Interface mutations in an antibody Fv modelled against a phage tail assembly chaperone

Target, a Burkholderiaceae phage tail assembly chaperone or one domain of it: MLITIIREKYPVLEHGRDFFVGHPIDERSGKQCGEPFIAVWRSTEIAQPDADLLRQEFSANEGTYRTLLARTYRDRLLRASDARVNVPPDAPESFRANAAAWEQYRQALRELTGQPGFPFDIQWPVAPV

Starting Fv: VH: EVQLVESGGGLVQPGKSLKLSCEASGFYFYFSDDHWVRQAPGRGLESVAYINDVGSEIKYADAVKGRFTVSRDNAKNLLFLQMNILKSEDTAMYYCAREYEDIPYWGQGTMVTVSS VL: DIQMTQSPSSLPASLGDRVTINCQASQDIRSFLNWYQQKPGKAPKLLIYYAPLLLDGVPSRFSGSGSGRDSSFTISSLESEDIGSYYCQQSYSPPLTFGPGTKLEIK

Structure prediction before any mutation:
Amino acid sequence: MLITIIREKYPVLEHGRDFFVGHPIDERSGKQCGEPFIAVWRSTEIAQPDADLLRQEFSANEGTYRTLLARTYRDRLLRASDARVNVPPDAPESFRANAAAWEQYRQALRELTGQPGFPFDIQWPVAPV
Amino acid sequence: EVQLVESGGGLVQPGKSLKLSCEASGFYFYFSDDHWVRQAPGRGLESVAYINDVGSEIKYADAVKGRFTVSRDNAKNLLFLQMNILKSEDTAMYYCAREYEDIPYWGQGTMVTVSS
Amino acid sequence: DIQMTQSPSSLPASLGDRVTINCQASQDIRSFLNWYQQKPGKAPKLLIYYAPLLLDGVPSRFSGSGSGRDSSFTISSLESEDIGSYYCQQSYSPPLTFGPGTKLEIK
């Protein structure tokens, strides 16, 4: 999540170009064994932020950050399905039924933010086959 | 904490099918690009299948095209590999790998043995 | 697909030696290169990502460098526990592709 916080606060910076976040992994178990940290910071215009303060900000605003992430992913799913709903009304029934199923999926995505558990417990719609 | 667990391997006869699963646990999987990678005994690592985070881009190794299908269920944090028309050449340890925040995480692997 | 090559394929070395493994991509991959160690009978382990970033807990005798098409992996002083196979892997463009591996053996 540290990458997401930095991208939100400094949208001109790119992970993998301007900063790198490390994940401490226990070599023997292969499990993450500590908090993510800023391994490299290359910007000269923006001072390197304190990772602990960023994590405190995330904890204080967790609902906001989870909402931003969920809406970003939802919008990518909507965009990825744009072509699925574009069929002529005189197309064969199997095409129209498939497009209708994709329209229901897209509507469920548009209503995502209205779910009772949003943004902490999200029931993601399942894409049609 | 990110963890990956593969399942569904086993011993099967040529021409049969298996479905592998990879269950992920952890935070923020919505932006992961997913891979199946295999290693035949005594051989190197070979990428088998790729699917991006929204499922809009899929790629396969030439050796498995038309026989294997990768899919994902992002609601359940599951990655699948449907393996049809299995051949002895498909015998390998199969790993799932997920690139989360530009870090590839690997499961421990599940063994698939295709033998008469 | 991006083709990865790796040299040498086999590397016998003595304890305490500096060893270097080279990796080359078929196109510019910038710094999107990872290095893995695989010990006999075990799953591969990521040691270095985004050349030159070491994962936490990886000994400082391991290092990686490179950008563009050419990368290298170095062990500054070989130890007996370093026996195994080493793979480079690009993550610039899907699908992920791997070098053929370097088998490191202690003389």
């Amino acid at each position: 999540m540290l990458i997401t916080i930095i991208r939100e606060k400094y949208p001109v910076l790119e992970h993998g170009r301007d900063f790198f976040v490390g994940h401490p992994i226990d070599e023997r178990s292969g499990k993450q064994c500590g908090e993510p940290f800023i391994a490299v910071w290359r910007s000269t215009e923006i001072a390197q932020p304190d990772a602990d303060l960023l994590r405190q900000e995330f904890s204080a605003n967790e609902g906001t950050y989870r909402t931003l992430l969920a809406r970003t992913y939802r919008d990518r799913l909507l965009r990825a399905s744009d072509a699925r709903v574009n069929v002529p009304p005189d197309a064969p029934e199997s095409f129209r039924a498939n497009a209708a199923a994709w329209e229901q999926y897209r509507q469920a995505l548009r209503e995502l933010t209205g779910q009772p558990g949003f943004p902490f417990d999200i029931q993601w719609p399942v894409a049609p086959v | 904490e990110v963890q990956l667990v593969e399942s569904g391997g086993g011993l099967v006869q040529p021409g049969k099918s298996l479905k592998l699963s990879c269950e992920a646990s952890g935070f923020y999987f919505y932006f992961s690009d997913d891979h199946w990678v295999r290693q035949a005994p005594g051989r190197g690592l070979e990428s088998v299948a790729y699917i991006n985070d929204v499922g809009s881009e899929i790629k396969y190794a030439d050796a498995v095209k038309g026989r294997f299908t990768v899919s994902r269920d992002n609601a359940k944090n599951l990655l699948f590999l449907q393996m049809n028309i299995l051949k002895s050449e498909d015998t390998a340890m199969y790993y799932c790998a997920r690139e989360y925040e530009d870090i590839p995480y690997w499961g421990q692997g599940t063994m698939v043995t295709v033998s008469s | 697909d991006i083709q990865m090559t790796q040299s040498p394929s086999s590397l016998p070395a003595s304890l305490g030696d500096r060893v270097t493994i080279n990796c080359q991509a078929s196109q510019d991959i910038r710094s999107f290169l990872n290095w893995y160690q695989q010990k006999p009978g075990k799953a591969p382990k990521l040691l270095i990502y985004y050349a030159p970033l070491l994962l936490d807990g990886v000994p400082s005798r391991f290092s990686g460098s490179g950008s563009g098409r050419d990368s290298s992996f170095t062990i500054s002083s070989l130890e007996s526990e370093d026996i195994g196979s080493y793979y480079c892997q690009q993550s610039y463009s899907p699908p992920l592709t791997f070098g053929p591996g370097t088998k490191l053996e202690i003389k």

The site spans a helical face (L69, Y73, R76, L77, A80), the N-terminus around M1 and I3, and a region of strands and loops including H15, F20, H23, I25 and A39. Initially, CDR-H1 and CDR-H2 meet the helical face, CDR-H3 reaches the N-terminus and both histidines, and CDR-L2 lies along the strands and neighboring loop.

Heavy and light chain residues carry the prefixes H: and L:, and target residues have none. Numbering is sequential along each chain. All structures and effects come from computational prediction, not measurement. Each trial is built on and compared with the parent, the best design so far.

Trial 1, H:Y28F + H:Y30F + H:V54D, underperforms in silico. The variant cannot be placed reliably, so its contacts are unknown. In the parent, H:Y28 touches M1, H:Y30 meets Y73 and W124, and H:V54 sits against Y73, R76, L77 and A80. Putting a charge in that largely nonpolar patch may be costly, but the lost tyrosine hydroxyls could also contribute.

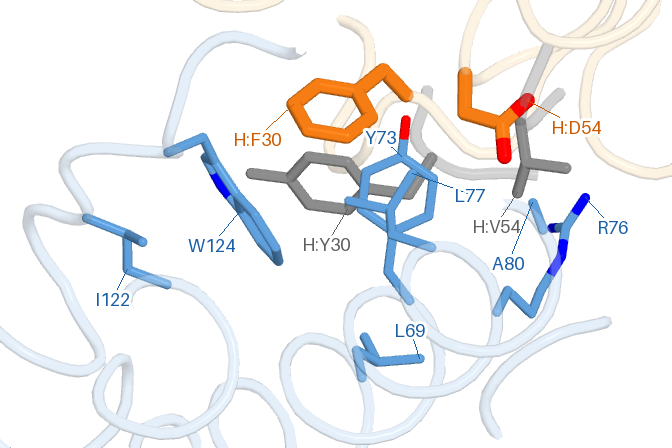
H:V54D and H:Y30F near Y73, R76, L77 and W124, with old side chains gray, new ones orange and target residues blue. The close-ups each come from a single predicted structure, whose polar contacts are dashed; a bond that most other predictions lack is treated as absent in the text.

In trial 2, H:F31H + L:L55M, predicted binding is reduced. The parent's H:F31 rests against L69 and its L:L55 against I25. A more polar ring and a more flexible chain may suit these aliphatic partners less well, although the modelled complex is too uncertain to tell.

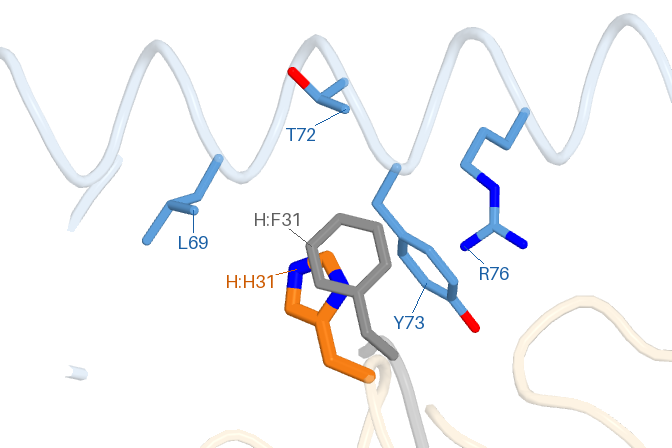
H:F31H beside L69, T72, Y73 and R76.

With H:I103F + L:L53F in trial 3, predicted affinity increases. H:F103 keeps the isoleucine's contact with H23 and also reaches I25. L:F53 extends from A39 to F20 and V40, while the unchanged H:E101 gains hydrogen bonds to the backbone of L2 and I3. The larger rings plausibly cover hydrophobic surface that the aliphatic residues leave open. Both mutations enter the parent.

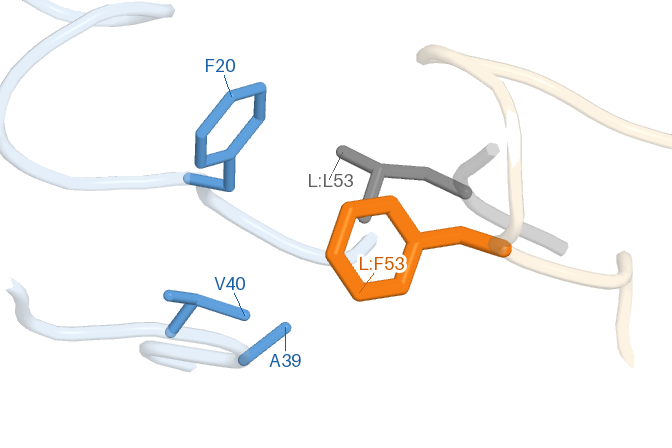
L:L53F with F20, A39 and V40.

Trial 4, H:S32N + L:F32Y, leaves predicted binding essentially unchanged. Neither residue at H:32 engages the target consistently. L:Y32 retains the contact with G16 and adds a hydrogen bond to the H15 backbone, but H:D53 loses its packing against Y73. A new hydrogen bond may do little more than replace one made with water. Neither mutation is kept.

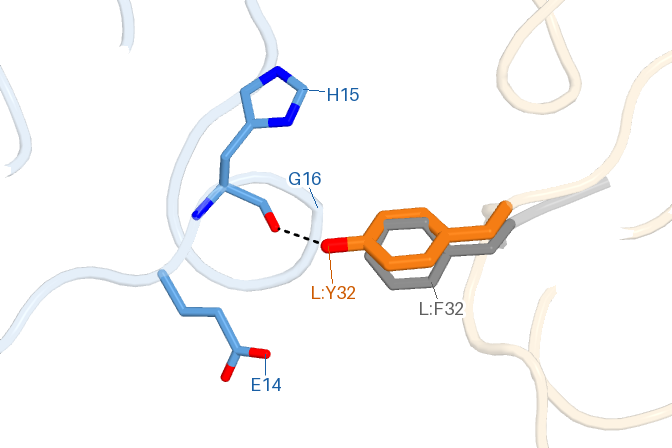
L:F32Y next to E14, H15 and G16.

Trial 5, H:V54I + L:D56Y, outperforms the parent in silico. H:I54 stays against Y73, R76 and L77 but leaves A80. L:Y56 keeps the contacts with P24 and C33 and the backbone hydrogen bond to I25, losing the one to E27. Elsewhere, H:F29 gains F58, R66 and L69. Removing a negative charge near E27 might help, as might this new packing, but the causes are not separated. The pair is carried forward.

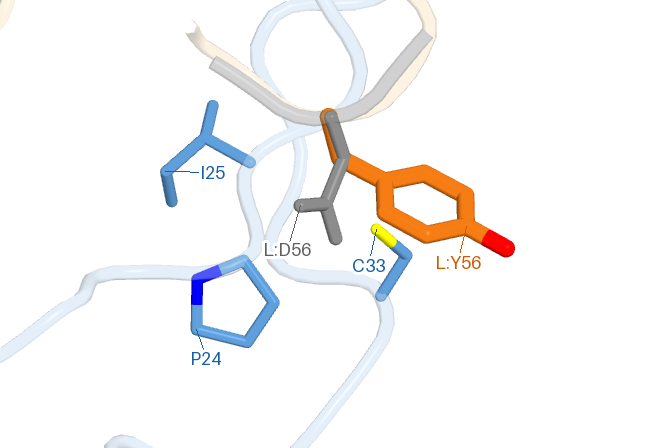
L:D56Y alongside P24, I25 and C33.

Computed binding drops sharply in trial 6, H:F29Y + H:Y30W + H:D53G. H:Y29 keeps R66 and L69 but loses F58, and H:W30 gives up the tyrosine's contacts with T4, L69 and Y73. H:G53 hydrogen-bonds to Y73 through its backbone but cannot replace the salt bridge to R76. Both the lost charge pair and the disturbed CDR-H1 packing are plausible causes.

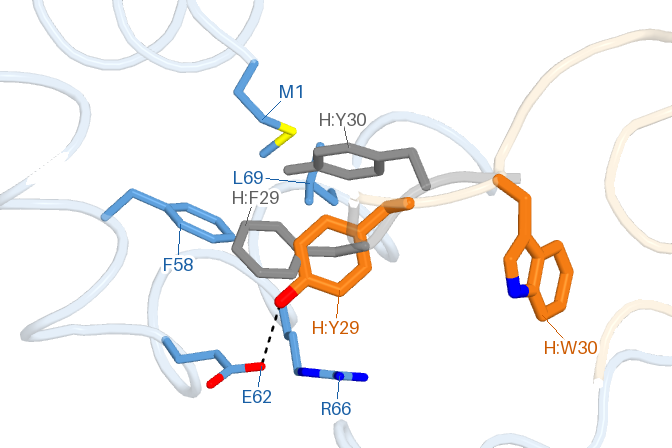
H:F29Y and H:Y30W near F58, R66 and L69, with the old binder superposed on the new pose.

For trial 7, H:Y30D + H:Y105F, predicted affinity is about the same, and the parent stands. H:D30 loses the contacts with T4, L69 and Y73, and H:F29 loses F58. H:F105, like the tyrosine, only grazes H23 and I25. The ring at H:30 therefore appears dispensable here, which suggests that its lost contacts alone do not explain trial 6.

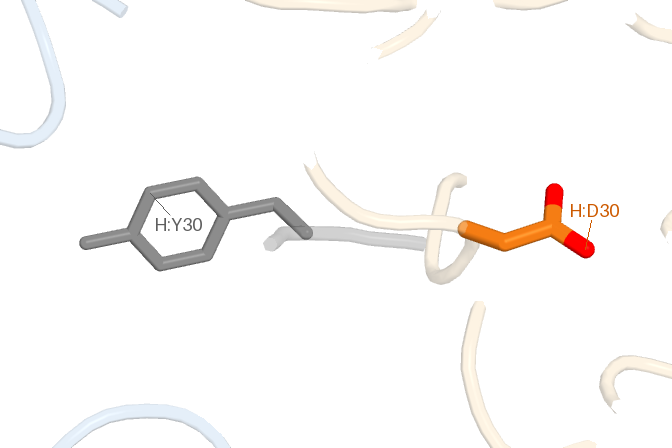
H:Y30D, with the old binder superposed on the new pose and no target residue close enough to draw.

The single mutation of trial 8, L:S31M, has no clear effect on predicted binding and is not kept. Methionine reaches F20, whereas serine makes no steady contact, but H:Y28 loses M1. Adding a flexible hydrophobic side chain here seems to bring no net benefit.

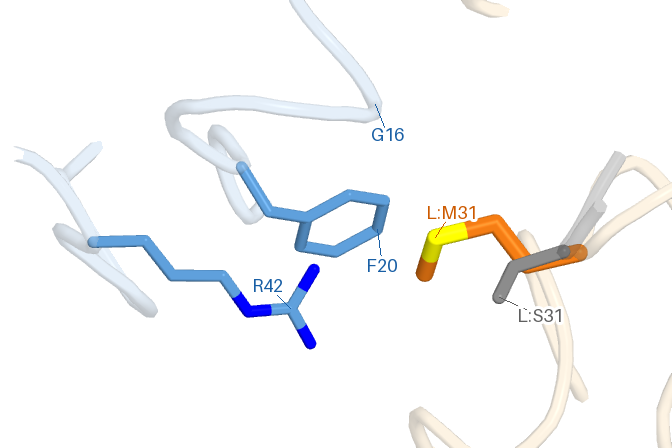
L:S31M near G16, F20 and R42.

Trial 9, H:D102W + L:F53L, is less likely to bind, by the model. H:D102 forms a salt bridge with R7 and a hydrogen bond with H15, and tryptophan replaces these with packing against I3, R7 and H15. L:L53 retains A39 but loses F20 and V40. The extra bulk at H:102 presumably fails to make up for the lost polar pairing, the reduced strand coverage, or both.

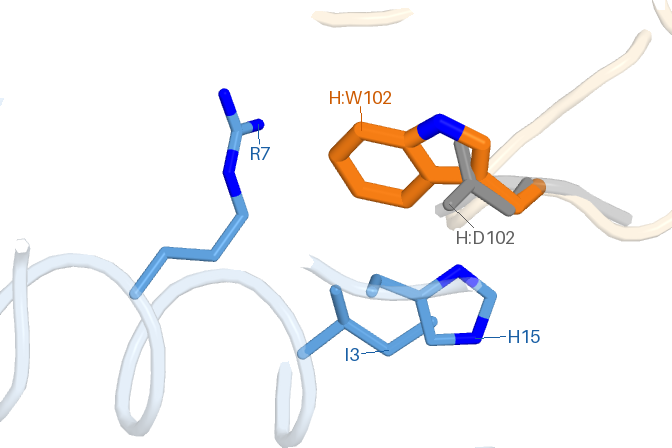
H:D102W among I3, R7 and H15.

Predicted affinity decreases markedly in trial 10, H:E101T + L:F32T. No dependable binding geometry emerges. In the parent, H:E101 lies against M1 and I3 and hydrogen-bonds to T4 and the M1 backbone, whereas L:F32 only brushes H15 and G16. Threonine is probably too short to reproduce the glutamate's bonds, although the light chain mutation may share responsibility.

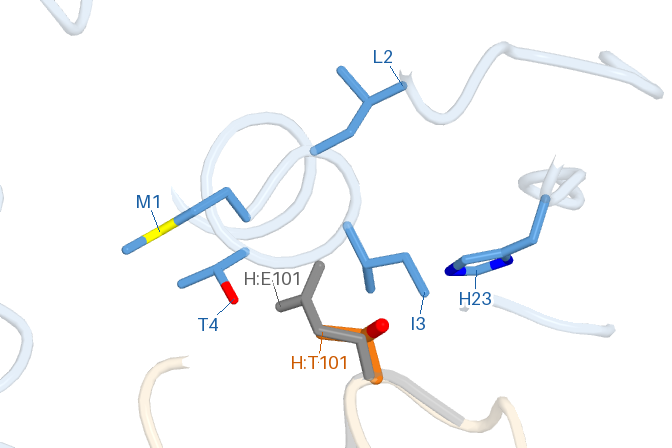
H:E101T with target residues M1 to T4 and H23.

Trial 11, H:E101Y + L:F32S + L:F53V, strongly underperforms in silico. H:Y101 touches I3 but loses the hydrogen bonds to M1 and T4. L:S32 has no consistent partner, L:V53 keeps A39 and V40 without F20, and H:F29 leaves F58, R66 and L69. With trial 10, this suggests that the N-terminus prefers a carboxylate, well suited to accepting backbone hydrogen bonds, though both trials also remove the L:F32 ring.

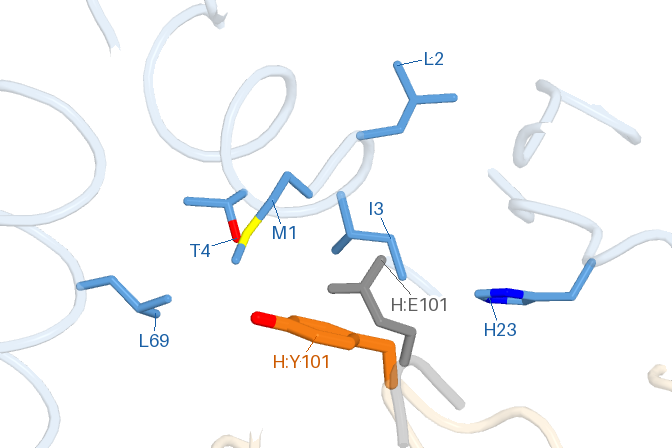
H:E101Y with target residues M1 to T4, H23 and L69.

In trial 12, H:S32N alone, predicted binding is improved, and the mutation joins the parent. Neither serine nor asparagine contacts the target steadily, so any effect is probably indirect, perhaps through the shape of CDR-H1. Contacts appear between H:Y105 and I25, L:S31 and F20, and L:K45 and E27, while H:F29 loses F58. The neutral result of trial 4 involved an earlier parent and an accompanying mutation, either of which could explain the difference.

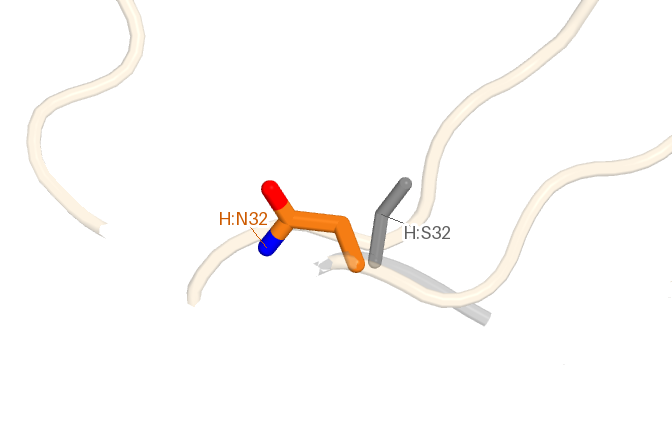
H:S32N, with no target residue close enough to draw.

Computed binding goes down steeply with H:D53E + L:Y49L in trial 13. H:E53 preserves the salt bridge to R76 and adds a backbone hydrogen bond to Y73. L:L49, however, loses the tyrosine's packing against H23 and its hydrogen bond to that residue's backbone. H:E101 also loses its backbone hydrogen bond to H23. Weaker engagement of this histidine is the more evident explanation, though a cost from the longer acid cannot be excluded.

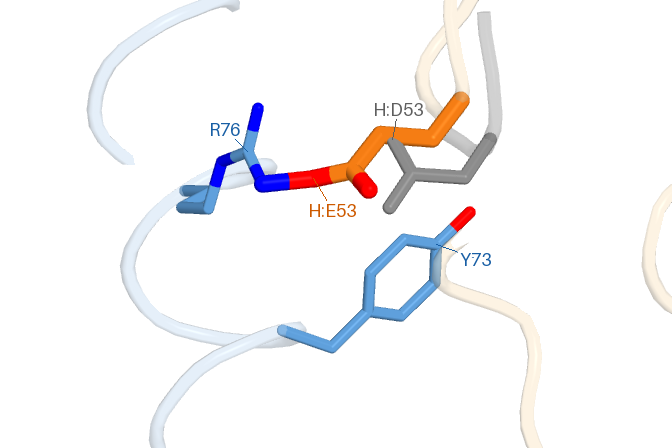
H:D53E beside Y73 and R76.

Predicted binding is reduced in trial 14, H:D53Y + H:F103Y + L:Y56K. H:Y53 exchanges the R76 salt bridge for contact with Y73, and H:Y103 keeps H23 but loses I25. L:K56 touches F37 in place of C33 and no longer pairs with the backbone of I25 and E27. The pose shifts, and H:D33 and H:Y50 now engage R76, apparently without offsetting the losses.

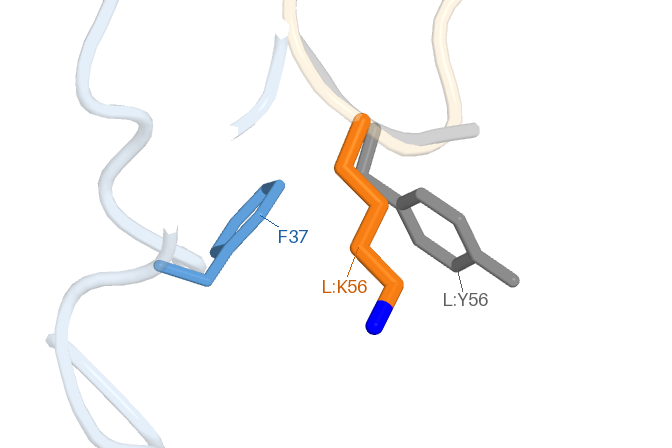
L:Y56K near F37, with the old binder superposed on the new pose.

Trial 15, H:Y28G + H:Y100H + L:Y50W, underperforms the parent in silico. H:G28 loses the contact with M1, and H:H100 loses the tyrosine's marginal one. L:W50 adds G16 to the existing contacts with H15 and F20. The unchanged H:E101 loses M1 packing and its hydrogen bonds to the L2 and I3 backbone, suggesting that the surrounding tyrosines help seat the N-terminus.

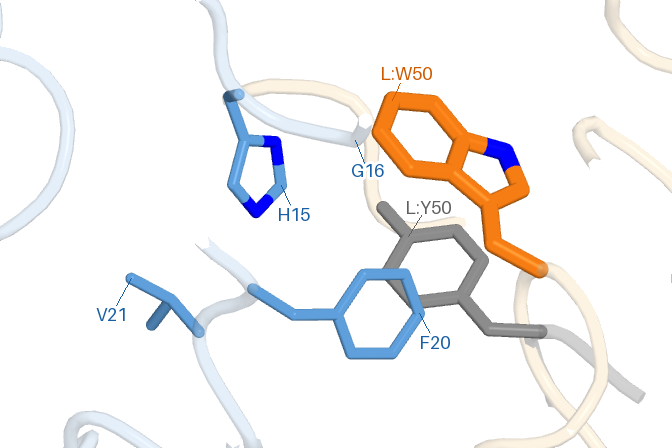
L:Y50W against H15, G16, F20 and V21.

In trial 16, H:I54V + H:D102E + H:F103I, predicted affinity falls substantially. H:V54 regains A80, H:E102 retains the interactions with R7 and H15, and H:I103 keeps H23 but loses I25. L:Y49 packing and the H:E101 backbone hydrogen bond to H23 also disappear. Two of these mutations reverse earlier accepted ones, consistent with a preference for the larger side chains, but the modest contact changes do not fully explain so large a drop.

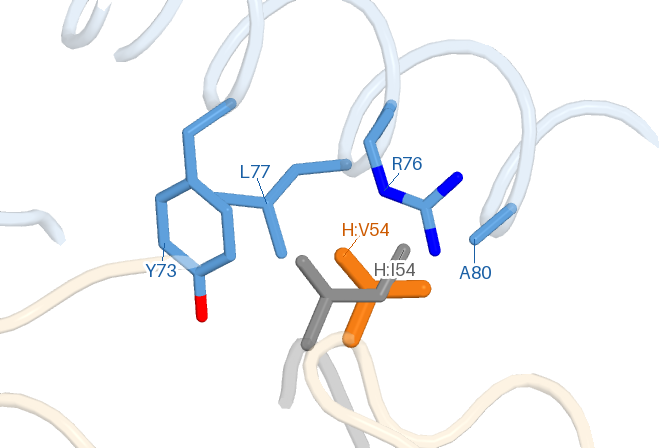
H:I54V with Y73, R76, L77 and A80.

Trial 17, H:Y28F + H:P104L + L:P52K, is more likely to bind, by the model. H:F28 keeps M1 and adds L69, both nonpolar partners suited to a phenyl ring. H:104 and L:52 have no steady target contact before or after, but replacing their prolines may let the loops adjust. L:Y50 now touches and hydrogen-bonds to H23, and H:F31 reaches T4. All three mutations are retained, with their separate contributions unresolved.

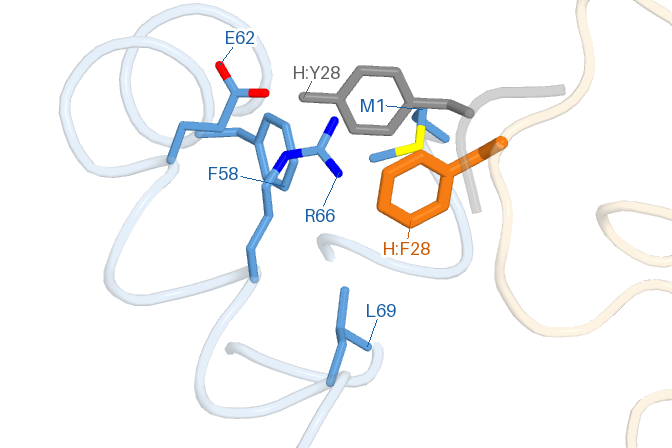
H:Y28F near M1, F58, R66 and L69.

The best design overall is that of trial 17, H:Y28F + H:S32N + H:V54I + H:I103F + H:P104L + L:P52K + L:L53F + L:D56Y. It far outperforms the starting Fv in silico, and its interface is predicted with confidence.

Final Fv: VH: EVQLVESGGGLVQPGKSLKLSCEASGFFFYFNDDHWVRQAPGRGLESVAYINDIGSEIKYADAVKGRFTVSRDNAKNLLFLQMNILKSEDTAMYYCAREYEDFLYWGQGTMVTVSS VL: DIQMTQSPSSLPASLGDRVTINCQASQDIRSFLNWYQQKPGKAPKLLIYYAKFLLYGVPSRFSGSGSGRDSSFTISSLESEDIGSYYCQQSYSPPLTFGPGTKLEIK

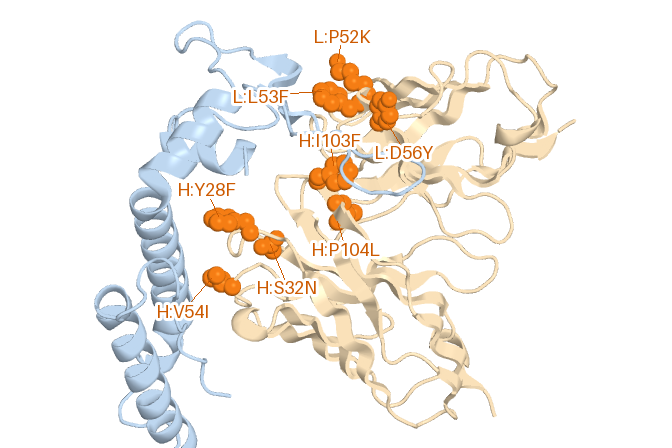
The final complex, with the target pale blue, the binder pale orange and side chains that differ from the start as orange spheres.

The predictions favor a binder that combines aromatic packing with well-placed acids, although most of the evidence comes from combined mutations. On the helical face, they favor aromatic CDR-H1 residues around L69 and Y73, isoleucine at H:54 against L77, and aspartate at H:53 facing R76. The N-terminus is best served by glutamate at H:101, bonding to the backbone from M1 to T4, and phenylalanine at H:28 against M1. Aspartate at H:102 suits H15. Across the strands and loop, the favored residues are phenylalanine at H:103 for H23 and I25, tyrosines at L:49 and L:50 for H23, phenylalanine at L:53 for F20 and A39, and tyrosine at L:56 near C33. Asparagine at H:32 appears to help indirectly.

The predictions disfavor variants that replace the acids at H:53, H:101 or H:102, even with another acid, shrink the rings at H:28, H:103, L:49 or L:53, or put a charge at H:54. Extra contacts alone, as at L:31 and L:32, bring no clear predicted gain.